The binder covers a mostly helical surface, edged by loops and a strand, on a prokaryotic-type class I peptide chain release factors domain-containing protein from Mucorales.

Target sequence: MLQSYKLLTRRYYSSKIWTFKEATAWQQSFNQSHIPKDNVSISFSRSSGPGGQNVNKVSTKVDMRLALNKAHSWLPEYAIENLKKSTQLRKSKDNEIIITSDKTRSQAKNIQDCYEKLTSIIKESVTVAKEPDQATLLRIEQL

Starting minibinder, 63 residues: SDEIIEELDKILIKLMFMMFELRRLAEENPENAYEIEPIIEKVEEIYKKAIKELDRLEEEENQ

Predicted structure:
């Protein structure tokens, strides 16, 4: 696991798209602790919306940001480009992915929710489609 | 009280990042992972118990 992870992060000079096997193996081993702390910023604010009373001014809404300009040490270039080009992801002017959570009254639970969302987004960004096998390719050519 | 819930919540955040650091340490030192993994398990146990206590305290505040 560690050797696989370090080897992949050392691909900085390569524009190679990972193979299906490489991407799948990386996805299976990836978790929140692999995201460098200095790539992530976390801030808190009051939850917005109806019934959001804050008697003690507790700020439970989490705003988590991932800096894509620092991600080259642990993500392949093609995954970073997928994240930059995505129209479904909320991003700042500085190419930060923005994830928020106000699901609960707990900052800790909302941080965990943000990390779960971020992990899914990162895994999706490295996804590579499985290539058709040789028998399938021959069949397609005969149609 | 809200003060205790808020302080427990801050402690939970610290425990979460401690678990992240311990996992990194085990991955960076595979020859010592055998010694580090039991520590991670203990911290995870404490974290889970603290989450349950936070849930209990929040339920009492709503009653």
């Amino acid at each position: 696991m560690l050797q696989s992870y370090k080897l992949l992060t050392r691909r900085y000079y390569s524009s190679k798209i990972w193979t299906f096997k490489e991407a799948t193996a990386w996805q299976q081993s990836f978790n929140q602790s692999h995201i460098p702390k200095d790539n992530v910023s976390i801030s808190f604010s009051r939850s917005s919306g109806p019934g959001g009373q804050n008697v003690n001014k507790v700020s439970t809404k989490v705003d988590m940001r991932l800096a894509l300009n620092k991600a080259h040490s642990w993500l392949p270039e093609y995954a970073i480009e997928n994240l930059k080009k995505s129209t479904q992801l909320r991003k700042s002017k500085d190419n930060e992915i923005i994830i928020t959570s106000d699901k609960t009254r707990s900052q800790a639970k909302n941080i965990q929710d943000c990390y779960e969302k971020l992990t899914s987004i990162i895994k999706e960004s490295v996804t590579v489609a499985k290539e058709p096998d040789q028998a399938t390719l021959l069949r397609i050519e005969q149609l | 009280s809200d003060e205790i819930i808020e302080e427990l919540d801050k402690i939970l955040i610290k425990l979460m990042f401690m678990m992240f650091e311990l996992r990194r340490l085990a991955e960076e030192n595979p020859e010592n992972a055998y010694e580090i993994e039991p520590i991670i398990e203990k911290v995870e146990e404490i974290y889970k118990k603290a989450i349950k206590e936070l849930d209990r305290l929040e339920e009492e505040e709503n009653q």

The binder's first helix runs from target S106, across A108, I111 and Y115, to S33 and H34. Its second helix meets target R105 and K109. All structures and changes in binding described here are computed, not measured.

## Step 1: D9L+F20I

D9L+F20I is predicted to bind far more weakly than the starting design, which remains the baseline. Binder D9 hydrogen-bonds to target S106 and the backbone of Q107 and A108, which a leucine side chain cannot do. Binder F20 rests against target Q32, S33 and Y115. The variant cannot be placed reliably, and either mutation could be responsible.

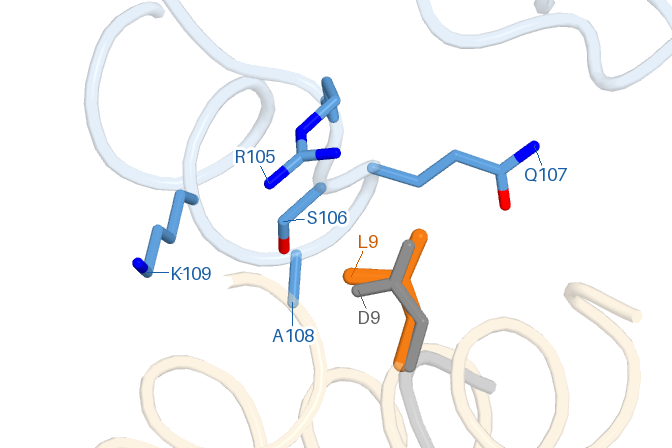
D9L is laid onto the earlier pose, with the old side chain gray, the new one orange and target R105 through K109 blue. These views use one predicted model apiece and draw its polar contacts as dashes; the text counts only contacts that most of the models share.

## Step 2: F20S+N29I

F20S+N29I is predicted to bind worse. Serine loses the ring's contacts with target Q32, S33 and Y115, while binder F17 and R24 also lose contacts. A new salt bridge from binder E21 to target K37 apparently cannot compensate. Loop position 29 stays off the target, making lost packing the likelier cause.

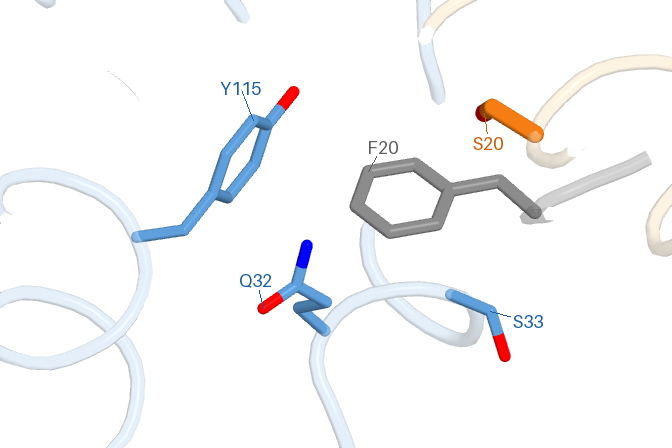
F20S is shown beside target Q32, S33 and Y115.

## Step 3: E7A+I11S

The predicted effect of E7A+I11S is positive, and both mutations enter the baseline. Neither first-helix position holds a contact with the target before or after, so the contacts do not explain the gain.

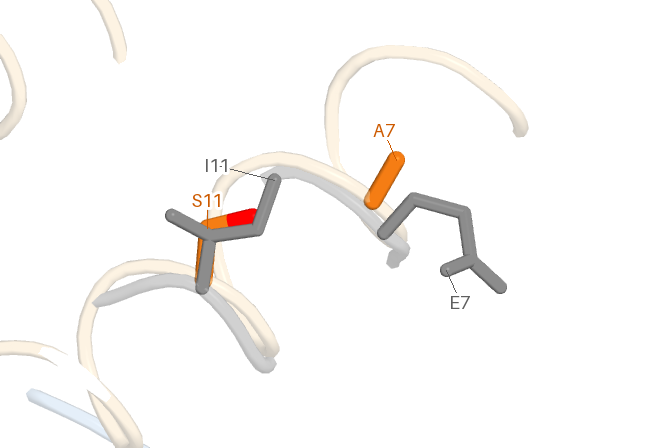
E7A+I11S is shown with no target residue close enough to draw.

## Step 4: D9L+D55Y

D9L+D55Y is predicted to bind much worse, with no dependable pose. It removes the aspartate that hydrogen-bonds around target S106 and the second-helix aspartate that pairs with target K109. Neither replacement carries a charge, so both helices probably lose a polar anchor.

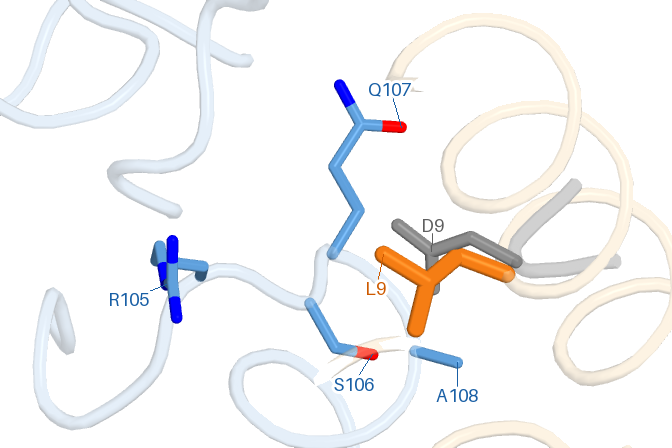
D9L is overlaid on the earlier pose near target R105 through A108.

## Step 5: I13V+I51T

I13V+I51T is predicted to bind more weakly. Valine still meets target Q107, A108 and I111, though with a smaller side chain. On the second helix, threonine only grazes target K109, where isoleucine packed. Reduced nonpolar contact at either site could account for the loss.

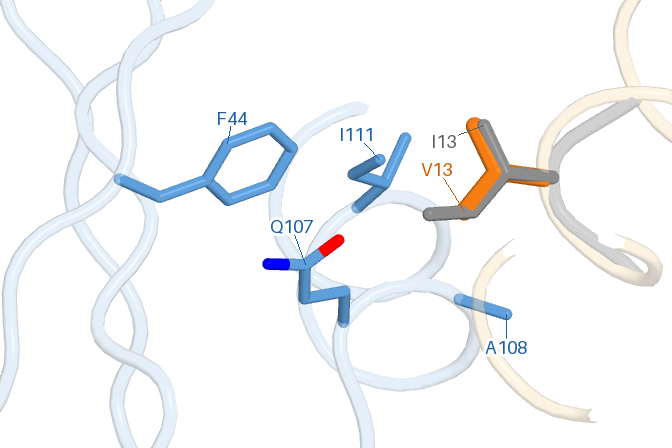
I13V is shown with target F44, Q107, A108 and I111.

## Step 6: I13Y+R24Q

For I13Y+R24Q the predicted effect is strongly negative, and the bound position becomes uncertain. Tyrosine may be too bulky for the space binder I13 occupies against target Q107, A108 and I111. The arginine that hydrogen-bonds to the backbone of target S33 is replaced too.

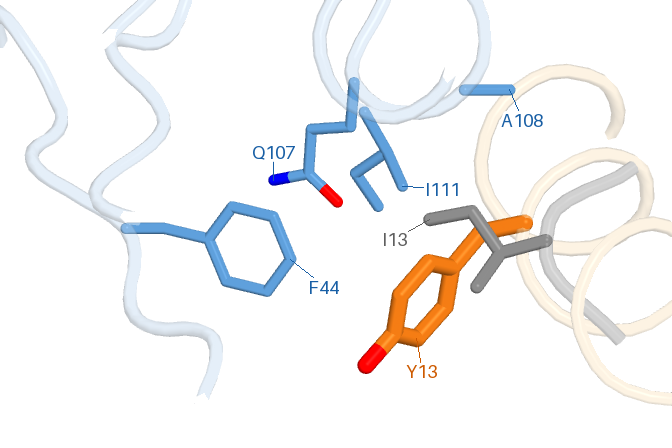
I13Y appears beside target F44, Q107, A108 and I111.

## Step 7: L12M+F20M

L12M+F20M is predicted to bind more tightly and becomes the baseline. Binder M12 keeps the contact with target A108, and M20 keeps those with target Q32, S33 and Y115. Flexible, nonpolar methionine may fit these surfaces better. The gain comes even though binder I51 and E58 lose contacts with target K109, and binder N62 its hydrogen bond to target R105.

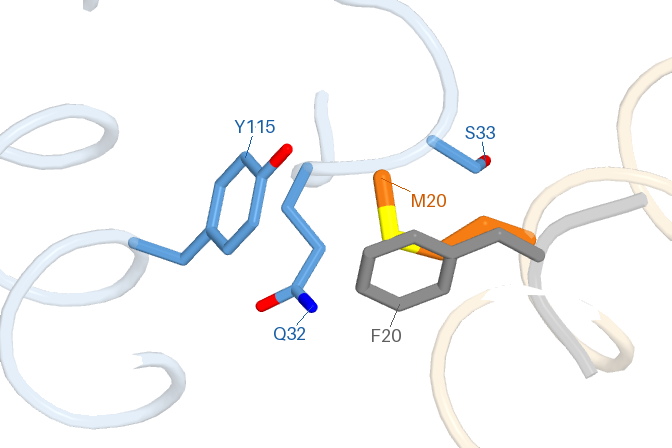
F20M is shown with target Q32, S33 and Y115.

## Step 8: I13R+E27R

I13R+E27R is predicted to bind worse. Binder R13 keeps its packing partners and adds a hydrogen bond to target Q107, while binder R27 trades hydrogen bonding with target H34 for S33. Placing a charge beside nonpolar target I111 may cost more than the new bonds return.

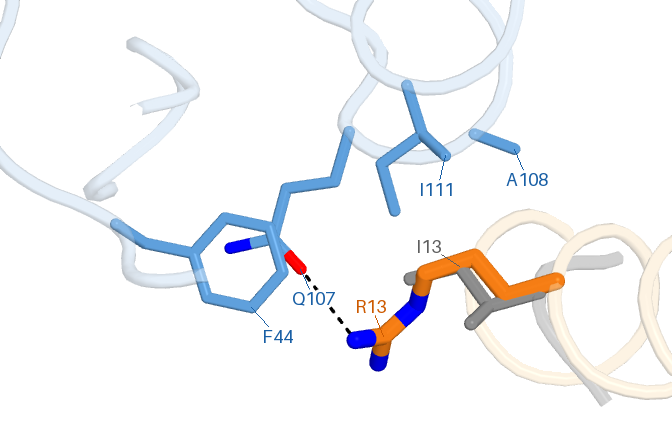
I13R is drawn among target F44, Q107, A108 and I111.

## Step 9: R24L+D55Y

The predicted effect of R24L+D55Y is negative. Binder R24 only brushes target S33 in this baseline, and leucine is similarly peripheral. The likelier cause is the lost salt bridge to target K109, since tyrosine finds no lasting contact. New links from binder M20 and E21 to target S33 and K37, respectively, seem insufficient to offset it.

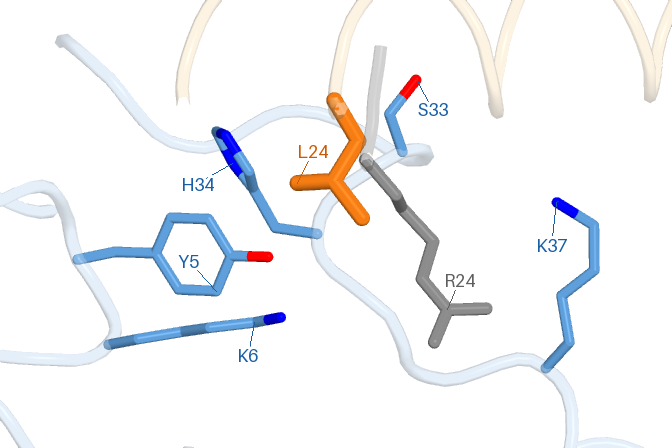
R24L is shown with nearby target residues, including S33, H34 and K37.

## Step 10: E21W+R24E

E21W+R24E is predicted to bind more weakly. Binder E24 forms a salt bridge with target K37, which binder M20 now also touches. Tryptophan, like the glutamate before it, hardly reaches that lysine. These contacts leave the loss unexplained.

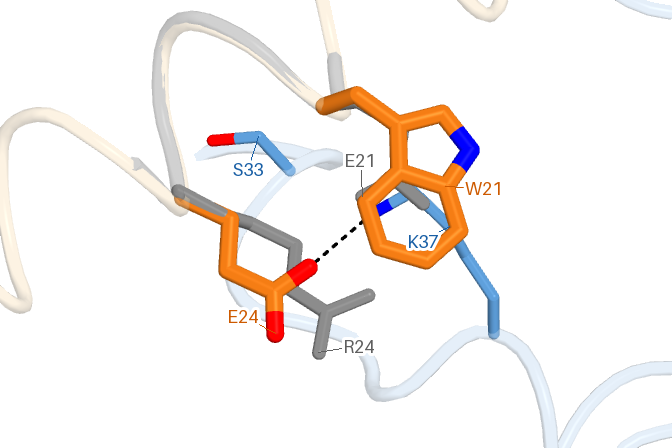
E21W+R24E is shown beside target S33 and K37.

## Step 11: M16A+R56K

With M16A+R56K, the design is predicted to bind worse. Binder M16 lies against target A108, I111 and Q112 in the middle of the interface, and alanine keeps none of these contacts. Second-helix position 56 is off the target either way, which points to the lost packing.

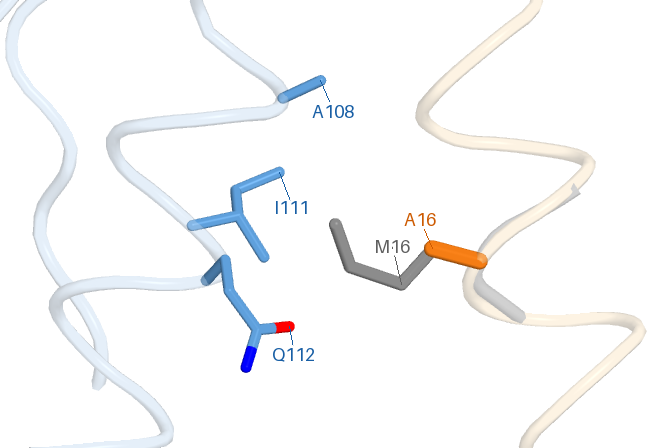
M16A is drawn with target A108, I111 and Q112.

## Step 12: M16I+E58F

M16I+E58F is predicted to bind better, and both mutations are carried forward. Binder I16 stays nonpolar but retains only the contact with target A108. On the second helix, F58 lies against target R105, which glutamate scarcely touched. Aromatic rings pack well against arginine, a plausible source of the gain, though neither mutation is tested alone.

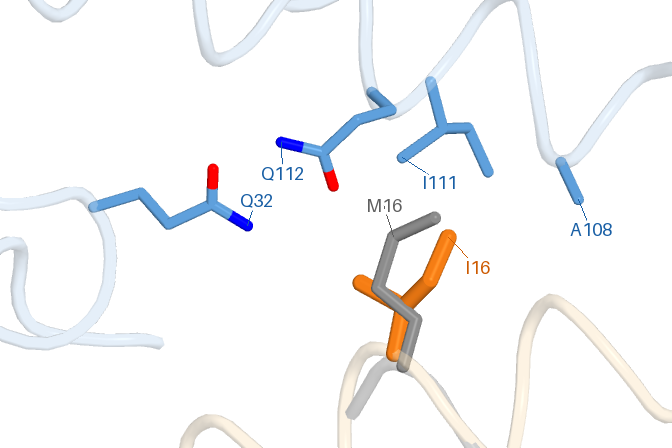
M16I appears with target Q32, A108, I111 and Q112.

## Step 13: D2Y+E61D

The predicted effect of D2Y+E61D is roughly neutral, so the baseline stands. The shorter acid at binder position 61 preserves the salt bridge with target R105. Binder Y2 gains packing against target V58, and binder N62 regains its hydrogen bond to target R105, without evident net benefit.

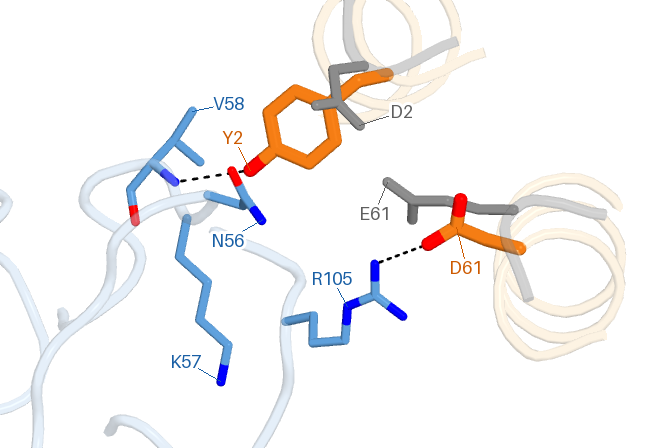
D2Y+E61D is shown with target N56, K57, V58 and R105.

## Step 14: D9L+I16V

D9L+I16V is predicted to bind far more weakly, and no reliable pose emerges. Valine trims the side chain facing target A108. However, D9L has now fared similarly with three different partners, suggesting that the aspartate's hydrogen bonds to target S106, Q107 and A108 are the main loss.

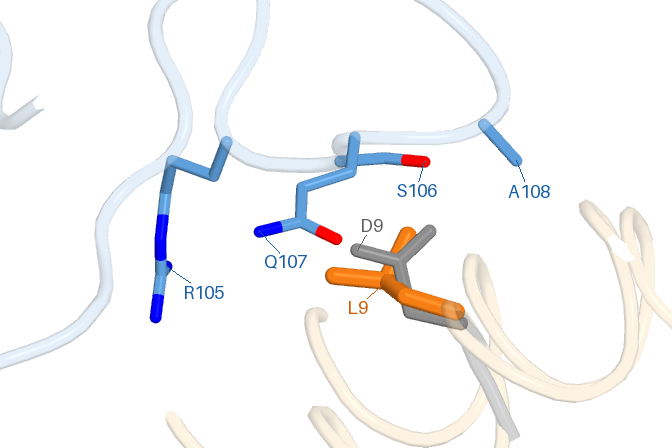
D9L is superimposed on the earlier pose beside target R105 through A108.

## Step 15: I16Q+F58N

I16Q+F58N is predicted to bind far worse. Glutamine still touches target A108 and adds a hydrogen bond to its backbone. Asparagine, though, gives up most of the ring's contact with target R105, and binder E61 loses its salt bridge there. The new bond seems a poor exchange for nonpolar side chains and a hold on that arginine.

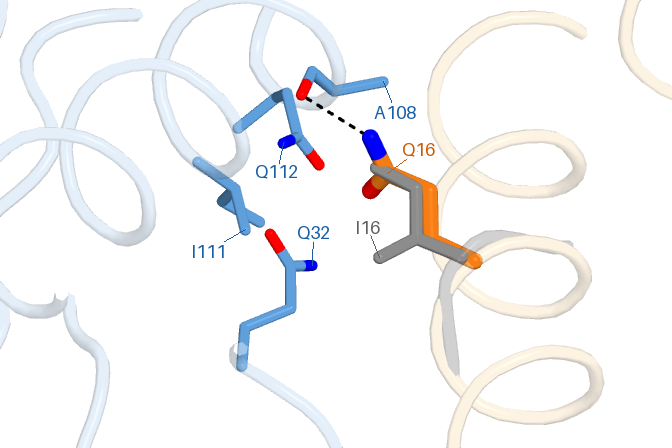
I16Q is shown near target Q32, A108, I111 and Q112.

## Step 16: I13M+R24P

For I13M+R24P the predicted effect is negative. Methionine meets target Q107, A108 and I111, as isoleucine does, though with a different shape. Proline touches target S33 but loses the hydrogen bond to its backbone, and may also distort the binder's first helix.

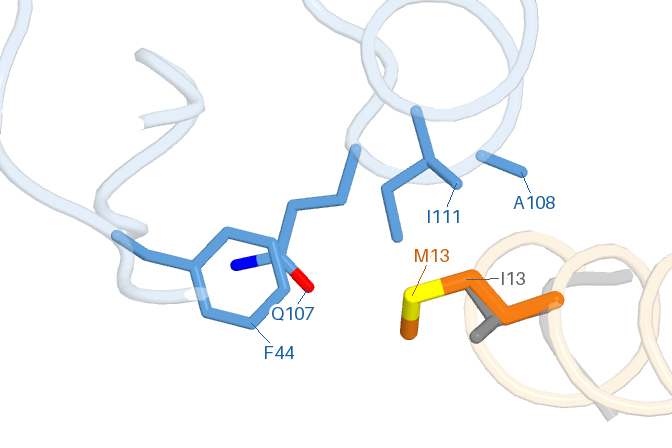
I13M is drawn beside target F44, Q107, A108 and I111.

## Step 17: I13E+R23Q

I13E+R23Q is predicted to bind much more weakly and cannot be placed with confidence. Binder R23 only skims target S33, so suspicion falls on position 13, where glutamate would bring a charge against nonpolar target A108 and I111.

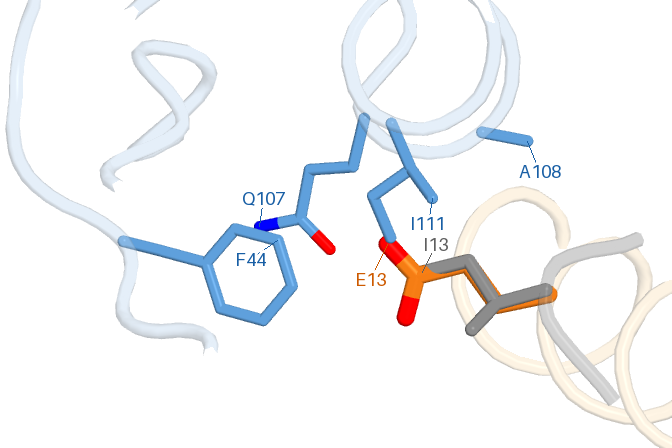
I13E is laid onto the earlier pose with target F44, Q107, A108 and I111.

## Step 18: I13T+D55E

The predicted effect of I13T+D55E is strongly negative, again with no trustworthy pose. Threonine keeps isoleucine's branching but offers target A108 and I111 a smaller, more polar surface. Glutamate keeps the charge that pairs with target K109 but changes its reach. Either could contribute.

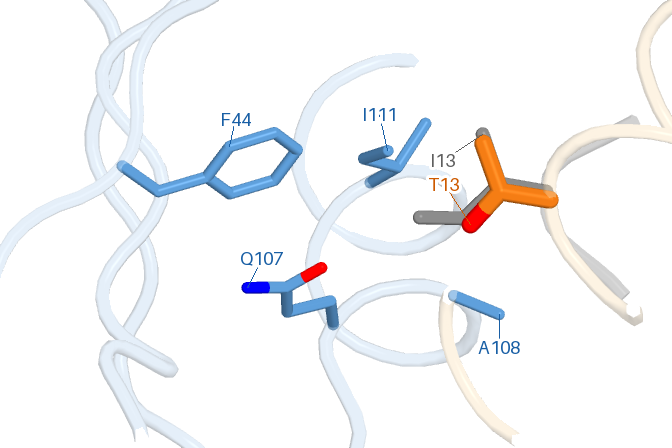
I13T is shown among target F44, Q107, A108 and I111.

## The final design and what the predictions favor

The best design is the baseline from step 12, carrying E7A+I11S+L12M+M16I+F20M+E58F. It is predicted to bind far better than the start, with a confidently modelled interface.

Final sequence: SDEIIEALDKSMIKLIFMMMELRRLAEENPENAYEIEPIIEKVEEIYKKAIKELDRLFEEENQ

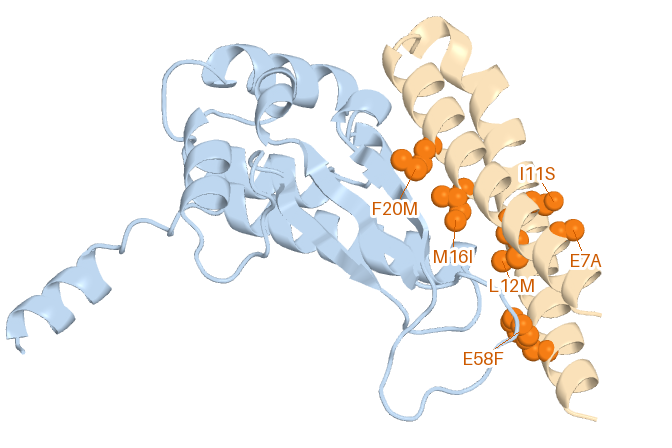
The final complex shows the target in pale blue and the binder in pale orange, with side chains that differ from the start as orange spheres.

Because mutations come in pairs, preferences at single positions are inferences. The clearest are for binder D9, hydrogen-bonded to target S106 and the adjoining backbone, and binder I13, packed against target Q107, A108 and I111. Every variant replacing either is predicted to bind worse.

Further along the first helix, the predictions favor nonpolar side chains: M12 and I16 on target A108, and M20 on target Q32, S33 and Y115. Binder F17, never varied, covers target I42 and Y115, while binder R24 and E27 hydrogen-bond to target S33 and H34. On the second helix, they favor acids and an aromatic ring facing the target's basic residues: D55 at target K109, and F58 and E61 at target R105.

The predictions argue against leucine at binder position 9, charged, polar or bulky residues at 13, and small or polar ones at 16 and 20. They also discourage giving up the acid at 55, or trading nonpolar packing for an extra hydrogen bond.